# Side-chain replacements in a minibinder for MAP3K7

The target was mitogen-activated protein kinase kinase kinase 7 (MAP3K7).

Target sequence: MSASSTDMIETPPVNFEEIDYSEIDVEEVVGRGAFGVVCKAKWRAKDVAIKQIESESERKAFIVELRQLSRVNHPNIVKLYGACLNPVCLVMEYAEGGSLYNVLHGAEPLPYYTAAHAMSWCLQCAQGVAYLHGMKPKALIHRDLKPPNLLLVAGGTVLKICDFGTACDIQTHMTNNKGSAAWMAPEVFEGSNYSEKCDVFSWGIILWEVITRRKPFDEIGGPAFRIMWAVHNGKVWVAV

Starting binder: EPSELEKKIVFLFAEIAKAFATKDFSMSDIVELMEKLPKAKSPREQLEALKEFLKENYPDDEEVEEFLKFLE

The predicted pose of the binder on its target:
């Protein structure tokens, strides 16, 4: 039995299966999250995504994501099938459509999509986030909502939120991430306290991005934090 | 090059994102709004639905009123 205080990190809701790594046929790398590497794989005749830590320093983030994903059950949130504990990895549904970012701005030729697709994706994202914000005993805040963390399945008709390694309850503070600054609310970027409102802000930027198919704030140039400052001060179109 | 309508739509969405983050809108409020938008079939109709939503939910808000005048 485990009796140490570090082993007293509370039992997550049981919503996953412990999977033997030997059952998994790992294939190519398909991306990276806030931590770790994501690979396509085969498991029990299904395509799956596995997320593996790349160093022991990532173990805490893995435990956070496993705990959060085991608590959620919503059609617009990536499904967790289970986890391997040795070696450490998450086993999740595979999104054959890739990320929304890749659809919007990926390799040429870019796929066509309609305004109906764009509005449906934004509604589904809002539905998934509303679910997270309504969770008990405390709301779950994603904090890194952006097109790279929105996956597409079912021929691009269904959107799934992923990458919960930065998700936290209201008691956790976050360091700035330059790669995500274009979608971050100003208070999150500046290291201030945050609330559900940071996900609302990110959602609004995503809405603009899918409607226009432009990268946020490119017209200003410079580091992403200057782009967010320009939005905060209403100077989005100044650099044209 | 974006048209004048496209520029207004981009600016509208940026302001709406800011307003949602600064007003006590929840994601549930946003879901309710977005469920009404499929009835609008064009960017112009979507713009009008958003303007109506803001008028209904913030009838006495000076920032929203000035913003709606900008869109006229």
């Amino acid at each position: 039995m485990s009796a140490s205080s570090t082993d007293m990190i509370e039992t997550p809701p049981v919503n996953f299966e412990e999977i033997d790594y030997s059952e998994i046929d790992v294939e190519e790398v398909v991306g990276r999250g806030a931590f770790g590497v994501v690979c396509k794989a085969k498991w029990r005749a299904k395509d799956v995504a596995i997320k593996q830590i790349e160093s022991e320093s990532e173990r805490k983030a893995f435990i956070v994501e496993l705990r959060q994903l085991s608590r959620v059950n919503h059609p617009n949130i990536v499904k967790l099938y289970g986890a391997c504990l040795n070696p450490v990895c998450l086993v999740m549904e595979y999104a054959e459509g890739g990320s929304l970012y890749n659809v919007l701005h990926g390799a040429e030729p870019l796929p066509y999509y309609t305004a109906a697709h764009a509005m449906s994706w934004c509604l589904q994202c809002a539905q998934g986030v509303a679910y997270l914000h309504g969770m008990k005993p405390k709301a779950l805040i994603h904090r890194d909502l952006k097109p790279p963390n929105l996956l597409l399945v079912a021929g691009g008709t269904v959107l799934k939120i992923c990458d919960f390694g930065t998700a936290c309850d209201i008691q956790t503070h976050m360091t700035n991430n330059k790669g995500s600054a274009a979608w971050m609310a100003p208070e999150v970027f500046e290291g201030s306290n945050y609330s559900e409102k940071c996900d609302v802000f990110s959602w609004g930027i995503i809405l603009w991005e899918v409607i226009t198919r432009r990268k946020p704030f490119d017209e200003i140039g410079g580091p992403a934090f200057r782009i967010m400052w320009a939005v905060h001060n209403g100077k989005v179109w100044v650099a044209v | 090059e974006p048209s004048e309508l496209e520029k207004k739509i981009v600016f509208l969405f940026a302001e709406i994102a800011k307003a949602f983050a600064t007003k006590d809108f929840s994601m549930s409020d946003i879901v309710e709004l977005m469920e009404k938008l499929p009835k609008a079939k064009s960017p112009r109709e979507q713009l009008e639905a958003l303007k109506e939503f803001l008028k209904e939910n913030y009838p006495d808000d000076e920032e929203v009123e000035e913003f709606l005048k900008f869109l006229e």

All structures and outcomes here are computed predictions, untested by experiment.

## Step 1: F25M, S28F, M34I

The binder's Phe25 and Ser28 grazed the target's Val200 and Ala130, respectively, while Met34, in helix 2, lay against target Met119, Cys122, Leu123 and Trp203.

The variant ranked lower, and the starting design remained the parent sequence. No reliable pose emerged, leaving the cause unclear.

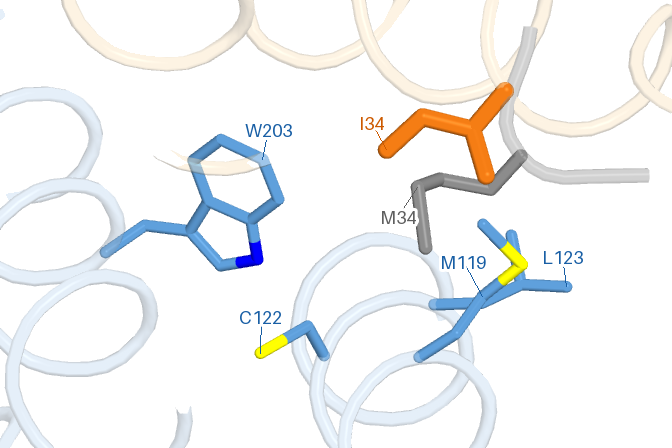
M34I near target Met119, Cys122, Leu123 and Trp203, with the old side chain gray, the new one orange and target residues blue. Throughout, dashed lines are the polar contacts of just the one model drawn; the text follows the consensus of the predictions, so the two can differ.

## Step 2: F11D, E15F, I30V

In binder helix 1, Phe11 brushed the target's Trp237 and Glu15 had no lasting contact. Ile30, in helix 2, rested on target Trp203.

This design ranked higher and became the parent sequence. The binder shifted: Asp11 met target Val240, Val30 kept Trp203, and Lys18 and Ala21 reached Trp237. Phe15 made no stable contact. The new seating may explain the gain, though no replacement was tested alone.

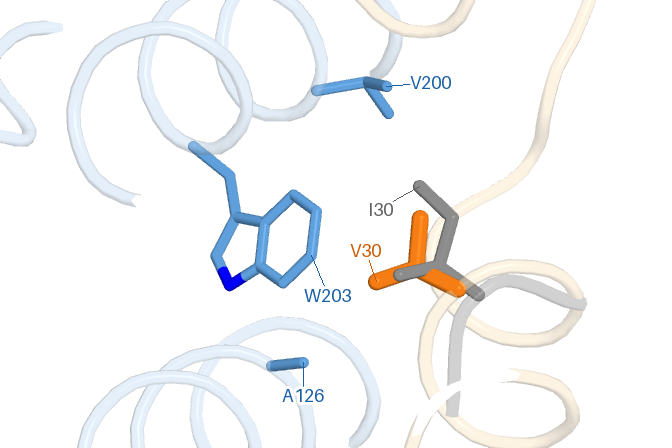
I30V beside target Ala126, Val200 and Trp203.

## Step 3: D24K, E35Q, L37K

The binder's loop residue Asp24 sat just within reach of target Lys197. In helix 2, Glu35 touched target Leu123 and Leu37 touched Met119.

The ranking fell far below that of the parent sequence, which was kept. With no dependable pose, reasons are speculative: Lys24 could repel Lys197, and Lys37 would bring charge to a hydrophobic patch.

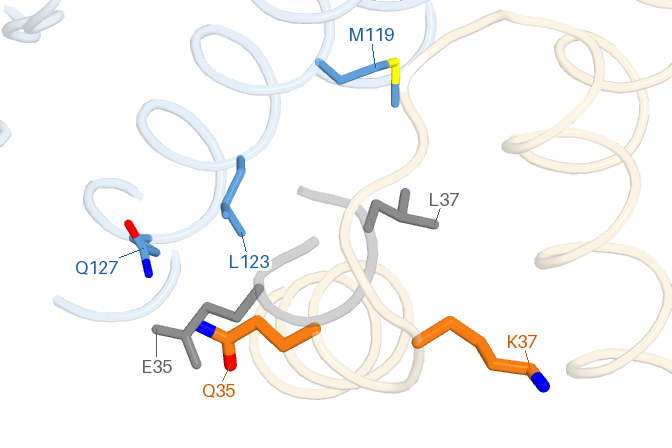
E35Q and L37K with target Met119, Leu123 and Gln127.

## Step 4: K18Y, E63D, E66R

Binder Lys18 lay on the target's Trp237. Glu63 and Glu66, in helix 4, had no persistent target contacts.

The result ranked about level, so the parent sequence stayed. The pose moved, none of the new side chains settled on the target, and Ala21 lost Trp237. These contacts do not explain why the ranking held.

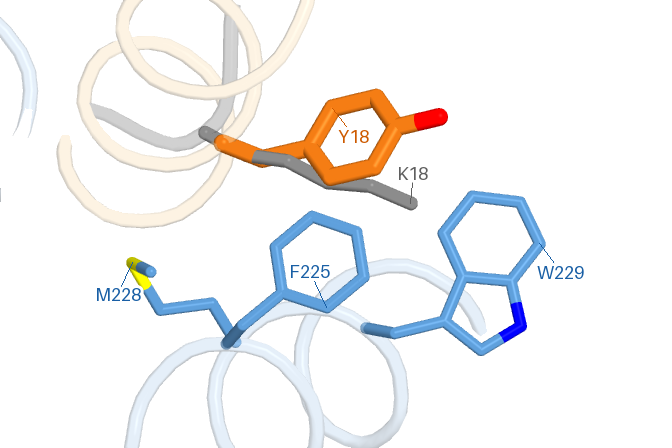
K18Y near target Phe225, Met228 and Trp229, with the old binder overlaid on the new pose.

## Step 5: D11K, F13I, A17R

Along binder helix 1, Asp11 touched target Val240, Phe13 spanned Met119, Leu207 and Ile211, and Ala17 faced Gly204.

This combination ranked lower and was dropped. In a shifted pose, Ile13 retained only Leu207, while Lys11 and Arg17 found no steady partners. Binder Phe20 gained target Val200, but Lys18 and Ala21 lost their contacts. Arginine may have been too long for the close approach to Gly204.

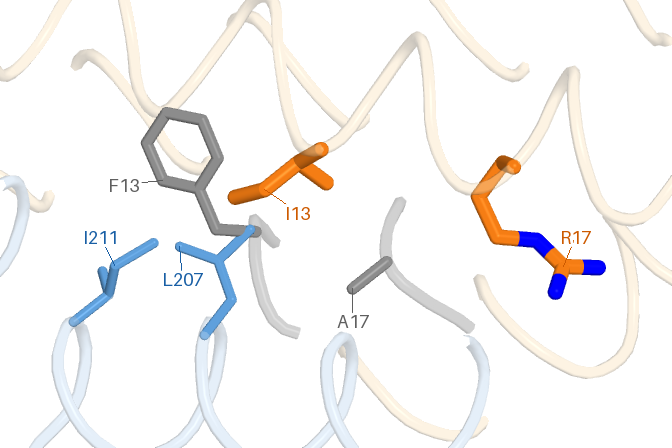
F13I and A17R with target Leu207 and Ile211, the old binder overlaid on the new pose.

## Step 6: F13A, A14G, P38V

Binder Phe13 covered target Met119, Leu207 and Ile211, and Ala14 touched Val240. Pro38, in helix 2, had no regular partner.

The design ranked far higher and took over as the parent sequence. Ala13 met target Trp208 and Ile211, Gly14 formed a backbone hydrogen bond to Trp237, and Val38 settled on Met119 and Leu123. Binder Val10, Ile16 and Met27 also gained target Thr212, Leu207 and Asp199, respectively.

Smaller side chains plausibly let helix 1 sit closer, while valine added hydrophobic surface and restored the backbone NH that proline lacks. Their separate contributions are unknown.

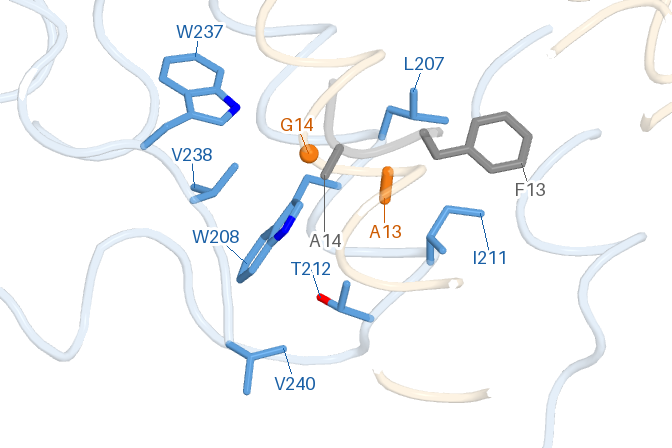
F13A and A14G among target Leu207, Trp208, Ile211, Thr212 and Trp237.

## Step 7: K18Y, Q46R, E63D

Binder Lys18 rested on target Trp237, while Gln46, in helix 3, and Glu63 had no consistent contacts.

The variant ranked lower, leaving the parent sequence in place. Tyr18 touched target Val236 instead of Trp237, Ala21 also lost Trp237, and Asp63 stayed unengaged. Arg46 reached target Met119, perhaps an awkward neighbor for a charged group.

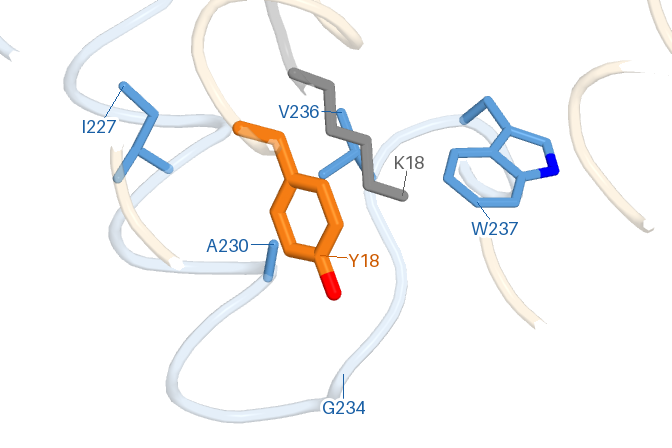
K18Y near target Ile227, Ala230, Val236 and Trp237.

## Step 8: K18Y, M34A, E63D

Binder Lys18 again started on target Trp237 and Glu63 without a steady partner. Met34 contacted target Met119, Leu123 and Trp203.

This set ranked higher and became the parent sequence. Tyr18 now nestled against target Ala230, Val236 and Trp237 and hydrogen-bonded to the backbone of Lys235. Asp63 reached Val236, and Ala34 kept Leu123 and Trp203. Elsewhere, binder Ile9 gained target Ile211, Phe20 gained Gly204 and Met27 gained His133, while Ala13 lost Ile211, Ile16 lost Leu207 and Ala21 lost Trp237.

Since K18Y and E63D had not lifted the ranking in other company, their value seems to depend on context. Alanine at 34 may have eased the fit, but this variant also lacked step 7's Q46R.

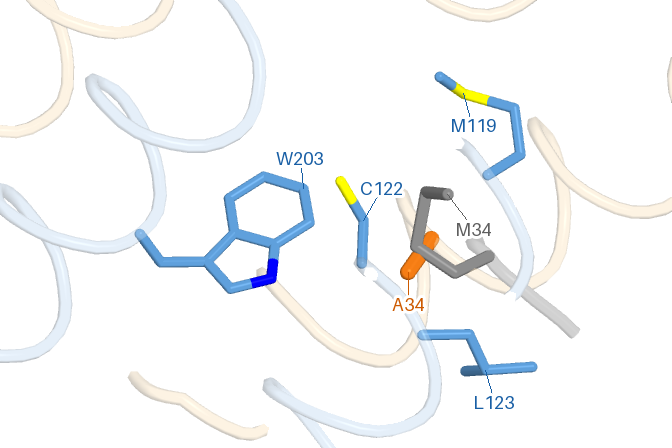
M34A facing target Met119, Cys122, Leu123 and Trp203.

## Step 9: A13Q, A17R, F20M

On binder helix 1, Ala13 touched target Trp208, Ala17 faced Gly204, and Phe20 covered Val200, Trp203 and Gly204.

The design ranked far lower and was discarded. Gln13 moved to Ile211, Arg17 stretched across Gly204, Ile205 and Trp208, and Met20 lost Gly204. Binder Ile9 also left Ile211. Long polar side chains probably suited this snug, hydrophobic face poorly.

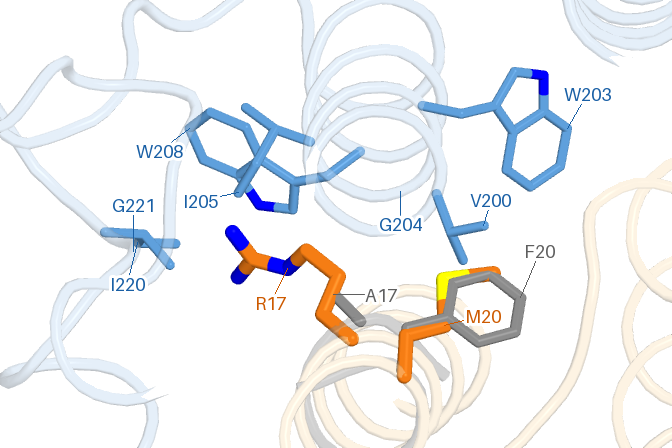
A17R and F20M beside target Val200, Trp203, Gly204, Ile205 and Trp208.

## Step 10: G14K, F20L, D24N

Binder Gly14 skimmed target Trp208, Ile227 and Trp237. Phe20 lay over Val200, Trp203 and Gly204, and Asp24 formed a salt bridge with Lys197.

A far lower ranking left the parent sequence unchanged. Lys14 only grazed Trp208 and Ile227, Leu20 missed Gly204, and neutral Asn24 could not keep the salt bridge. Both the lost charge pair and the reduced packing may have contributed.

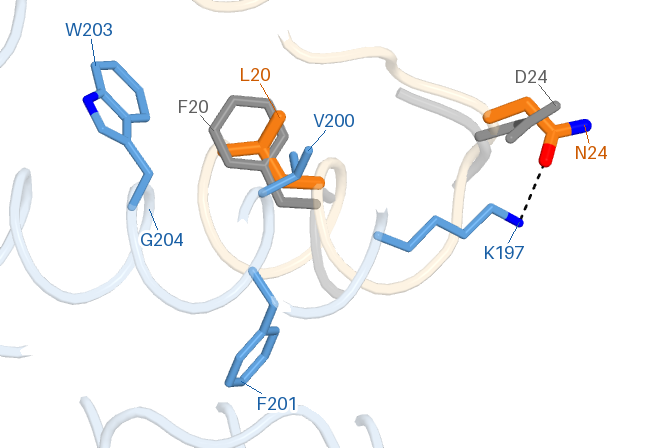
F20L and D24N near target Lys197, Val200, Trp203 and Gly204.

## Step 11: G14E, A34F, L37E

Binder Gly14 lightly touched target Trp208, Ile227 and Trp237. Ala34 sat on Leu123 and Trp203, and Leu37 on Met119 and Leu207.

This variant ranked far lower and was set aside. Glu14 gained a hydrogen bond to target Trp208 and a salt bridge with Arg226, and Phe34 added Met119. However, Glu37 disengaged, and binder Phe20, Met27 and Val30 lost target Gly204, His133 and Val200, respectively. Added bulk and the loss of leucine likely outweighed the new bonds.

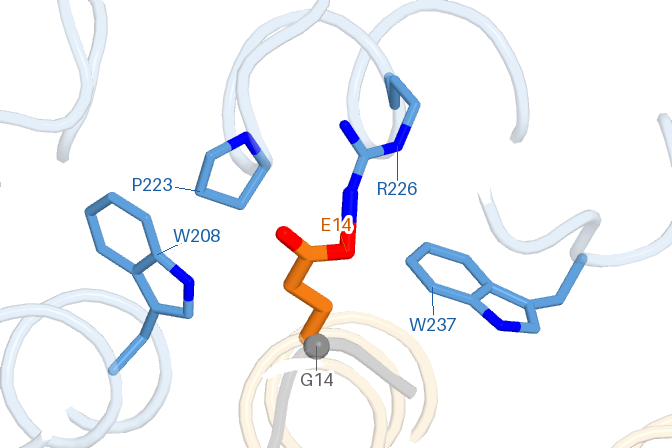
G14E with target Trp208, Pro223, Arg226 and Trp237.

## Step 12: A13N, D24Y, L33M

Binder Ala13 contacted target Trp208, Asp24 paired with Lys197, and Leu33 leaned on Trp203.

The ranking was far lower, and the parent sequence stood. Asn13 traded Trp208 for Ile211, while Tyr24 touched target Asn193 and Lys197 without a salt bridge. Met33 kept Trp203, but binder Val30 lost Val200. A polar group at 13 and the missing charge at 24 were plausible costs.

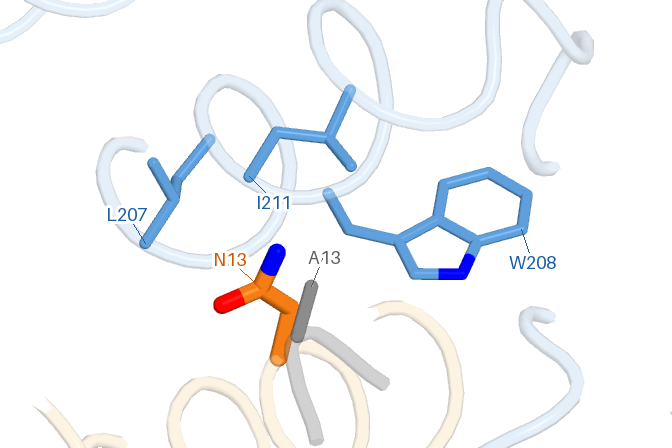
A13N beside target Leu207, Trp208 and Ile211.

## Step 13: A21Y, L33A, E35Y

Binder Ala21 rested on target Phe201, Leu33 on Trp203 and Glu35 on Leu123.

These replacements ranked far lower and were not kept. Tyr21 spread over target Pro186, Glu187, Lys197, Phe201 and Val231, hydrogen-bonding to Glu187, and Tyr35 bonded to Gln127. Yet Ala33 no longer reached Trp203, and binder Ile9, Phe20 and Val30 each lost packing. Gains at the edges apparently could not offset a looser center.

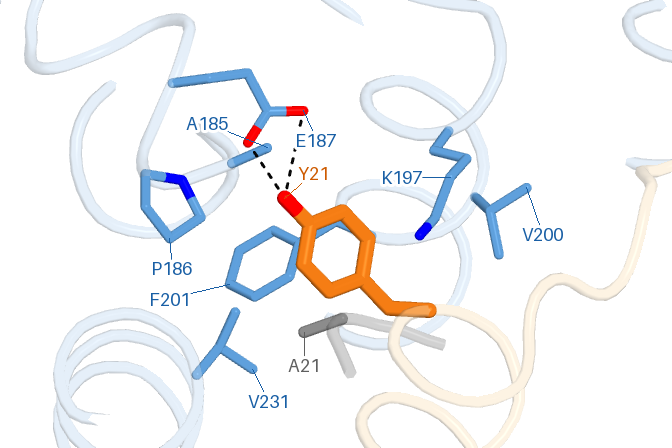
A21Y among target Pro186, Glu187, Lys197, Phe201 and Val231.

## Step 14: Y18L, F20L, A21W

Binder Tyr18 engaged target Ala230, Val236, Trp237 and the Lys235 backbone. Phe20 covered Val200, Trp203 and Gly204, and Ala21 touched Phe201.

The design ranked below the parent sequence and was dropped. Leu18 kept only Trp237, Leu20 lost Gly204, and binder Phe67 left Trp237. Trp21 held Phe201 and made a backbone hydrogen bond to Lys197. Leucine probably could not match the rings' broad surfaces or tyrosine's hydroxyl.

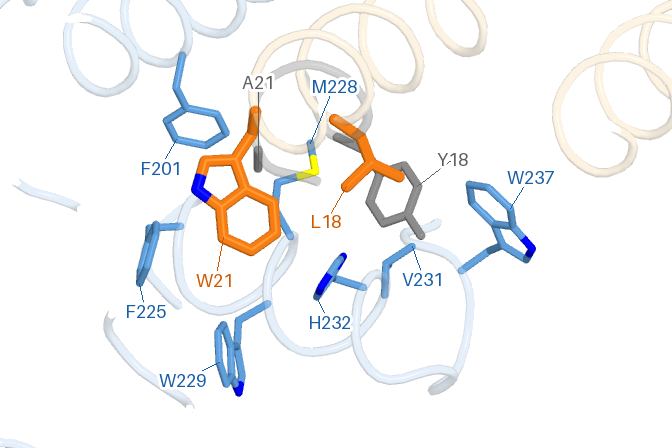
A21W and Y18L near target Phe201, Trp229, Val231 and Trp237.

## Step 15: E35V, V38Y, Q46N

Binder Glu35 touched target Leu123, Val38 lay on Met119 and Leu123, and Gln46 brushed Ala115 and Met119.

The ranking was essentially unchanged, and the parent sequence was retained. Tyr38 added target Ser120 and binder Ala17 gained Ile205, while Val35 only skimmed Leu123 and Asn46 lost contact. This edge seems tolerant, or the changes offset each other.

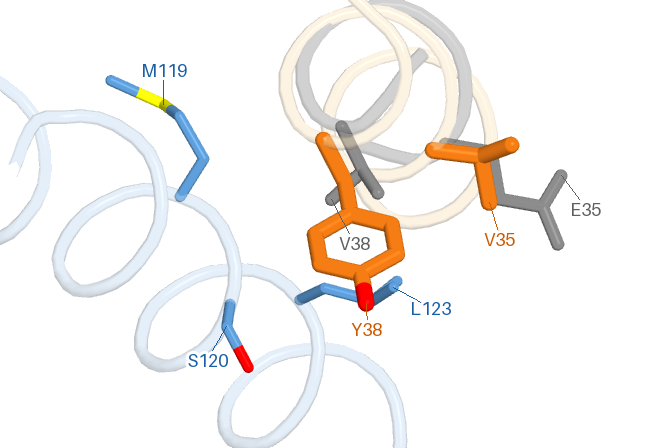
V38Y and E35V with target Met119, Ser120 and Leu123.

## The final design

The best design came from step 8 and carried F11D, F13A, A14G, E15F, K18Y, I30V, M34A, P38V and E63D. It ranked far higher than the start, with a confidently predicted interface.

Final binder: EPSELEKKIVDLAGFIAYAFATKDFSMSDVVELAEKLVKAKSPREQLEALKEFLKENYPDDEDVEEFLKFLE

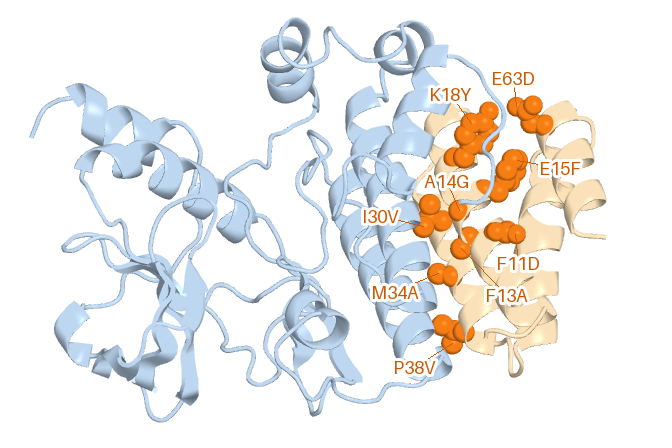
The final complex, with the target pale blue, the binder pale orange and side chains that differ from the start as orange spheres.

## What this target wants

The predictions favor two binder helices fitted closely against a largely hydrophobic surface, although grouped replacements make each position's preference an inference.

On helix 1, they favor small residues at 13, 14, 17 and 21, facing target Trp208, Gly204 and Phe201. Aromatic rings fit alongside: Phe20 over target Val200, Trp203 and Gly204, and Tyr18 against the Lys235–Trp237 loop, at least when accompanied by Ala34. Binder Asp24 supplies a negative charge for target Lys197.

On helix 2, they favor hydrophobic side chains: Met27 near target Ala126 and Ala130, Val30, Leu33 and a compact Ala34 on Trp203, and Leu37 and Val38 on Met119.

The predictions disfavor bulk at the small helix 1 positions, charge at 37, and removal of the acid at 24 or the ring at 20. Extra hydrogen bonds did not rescue designs whose central packing loosened.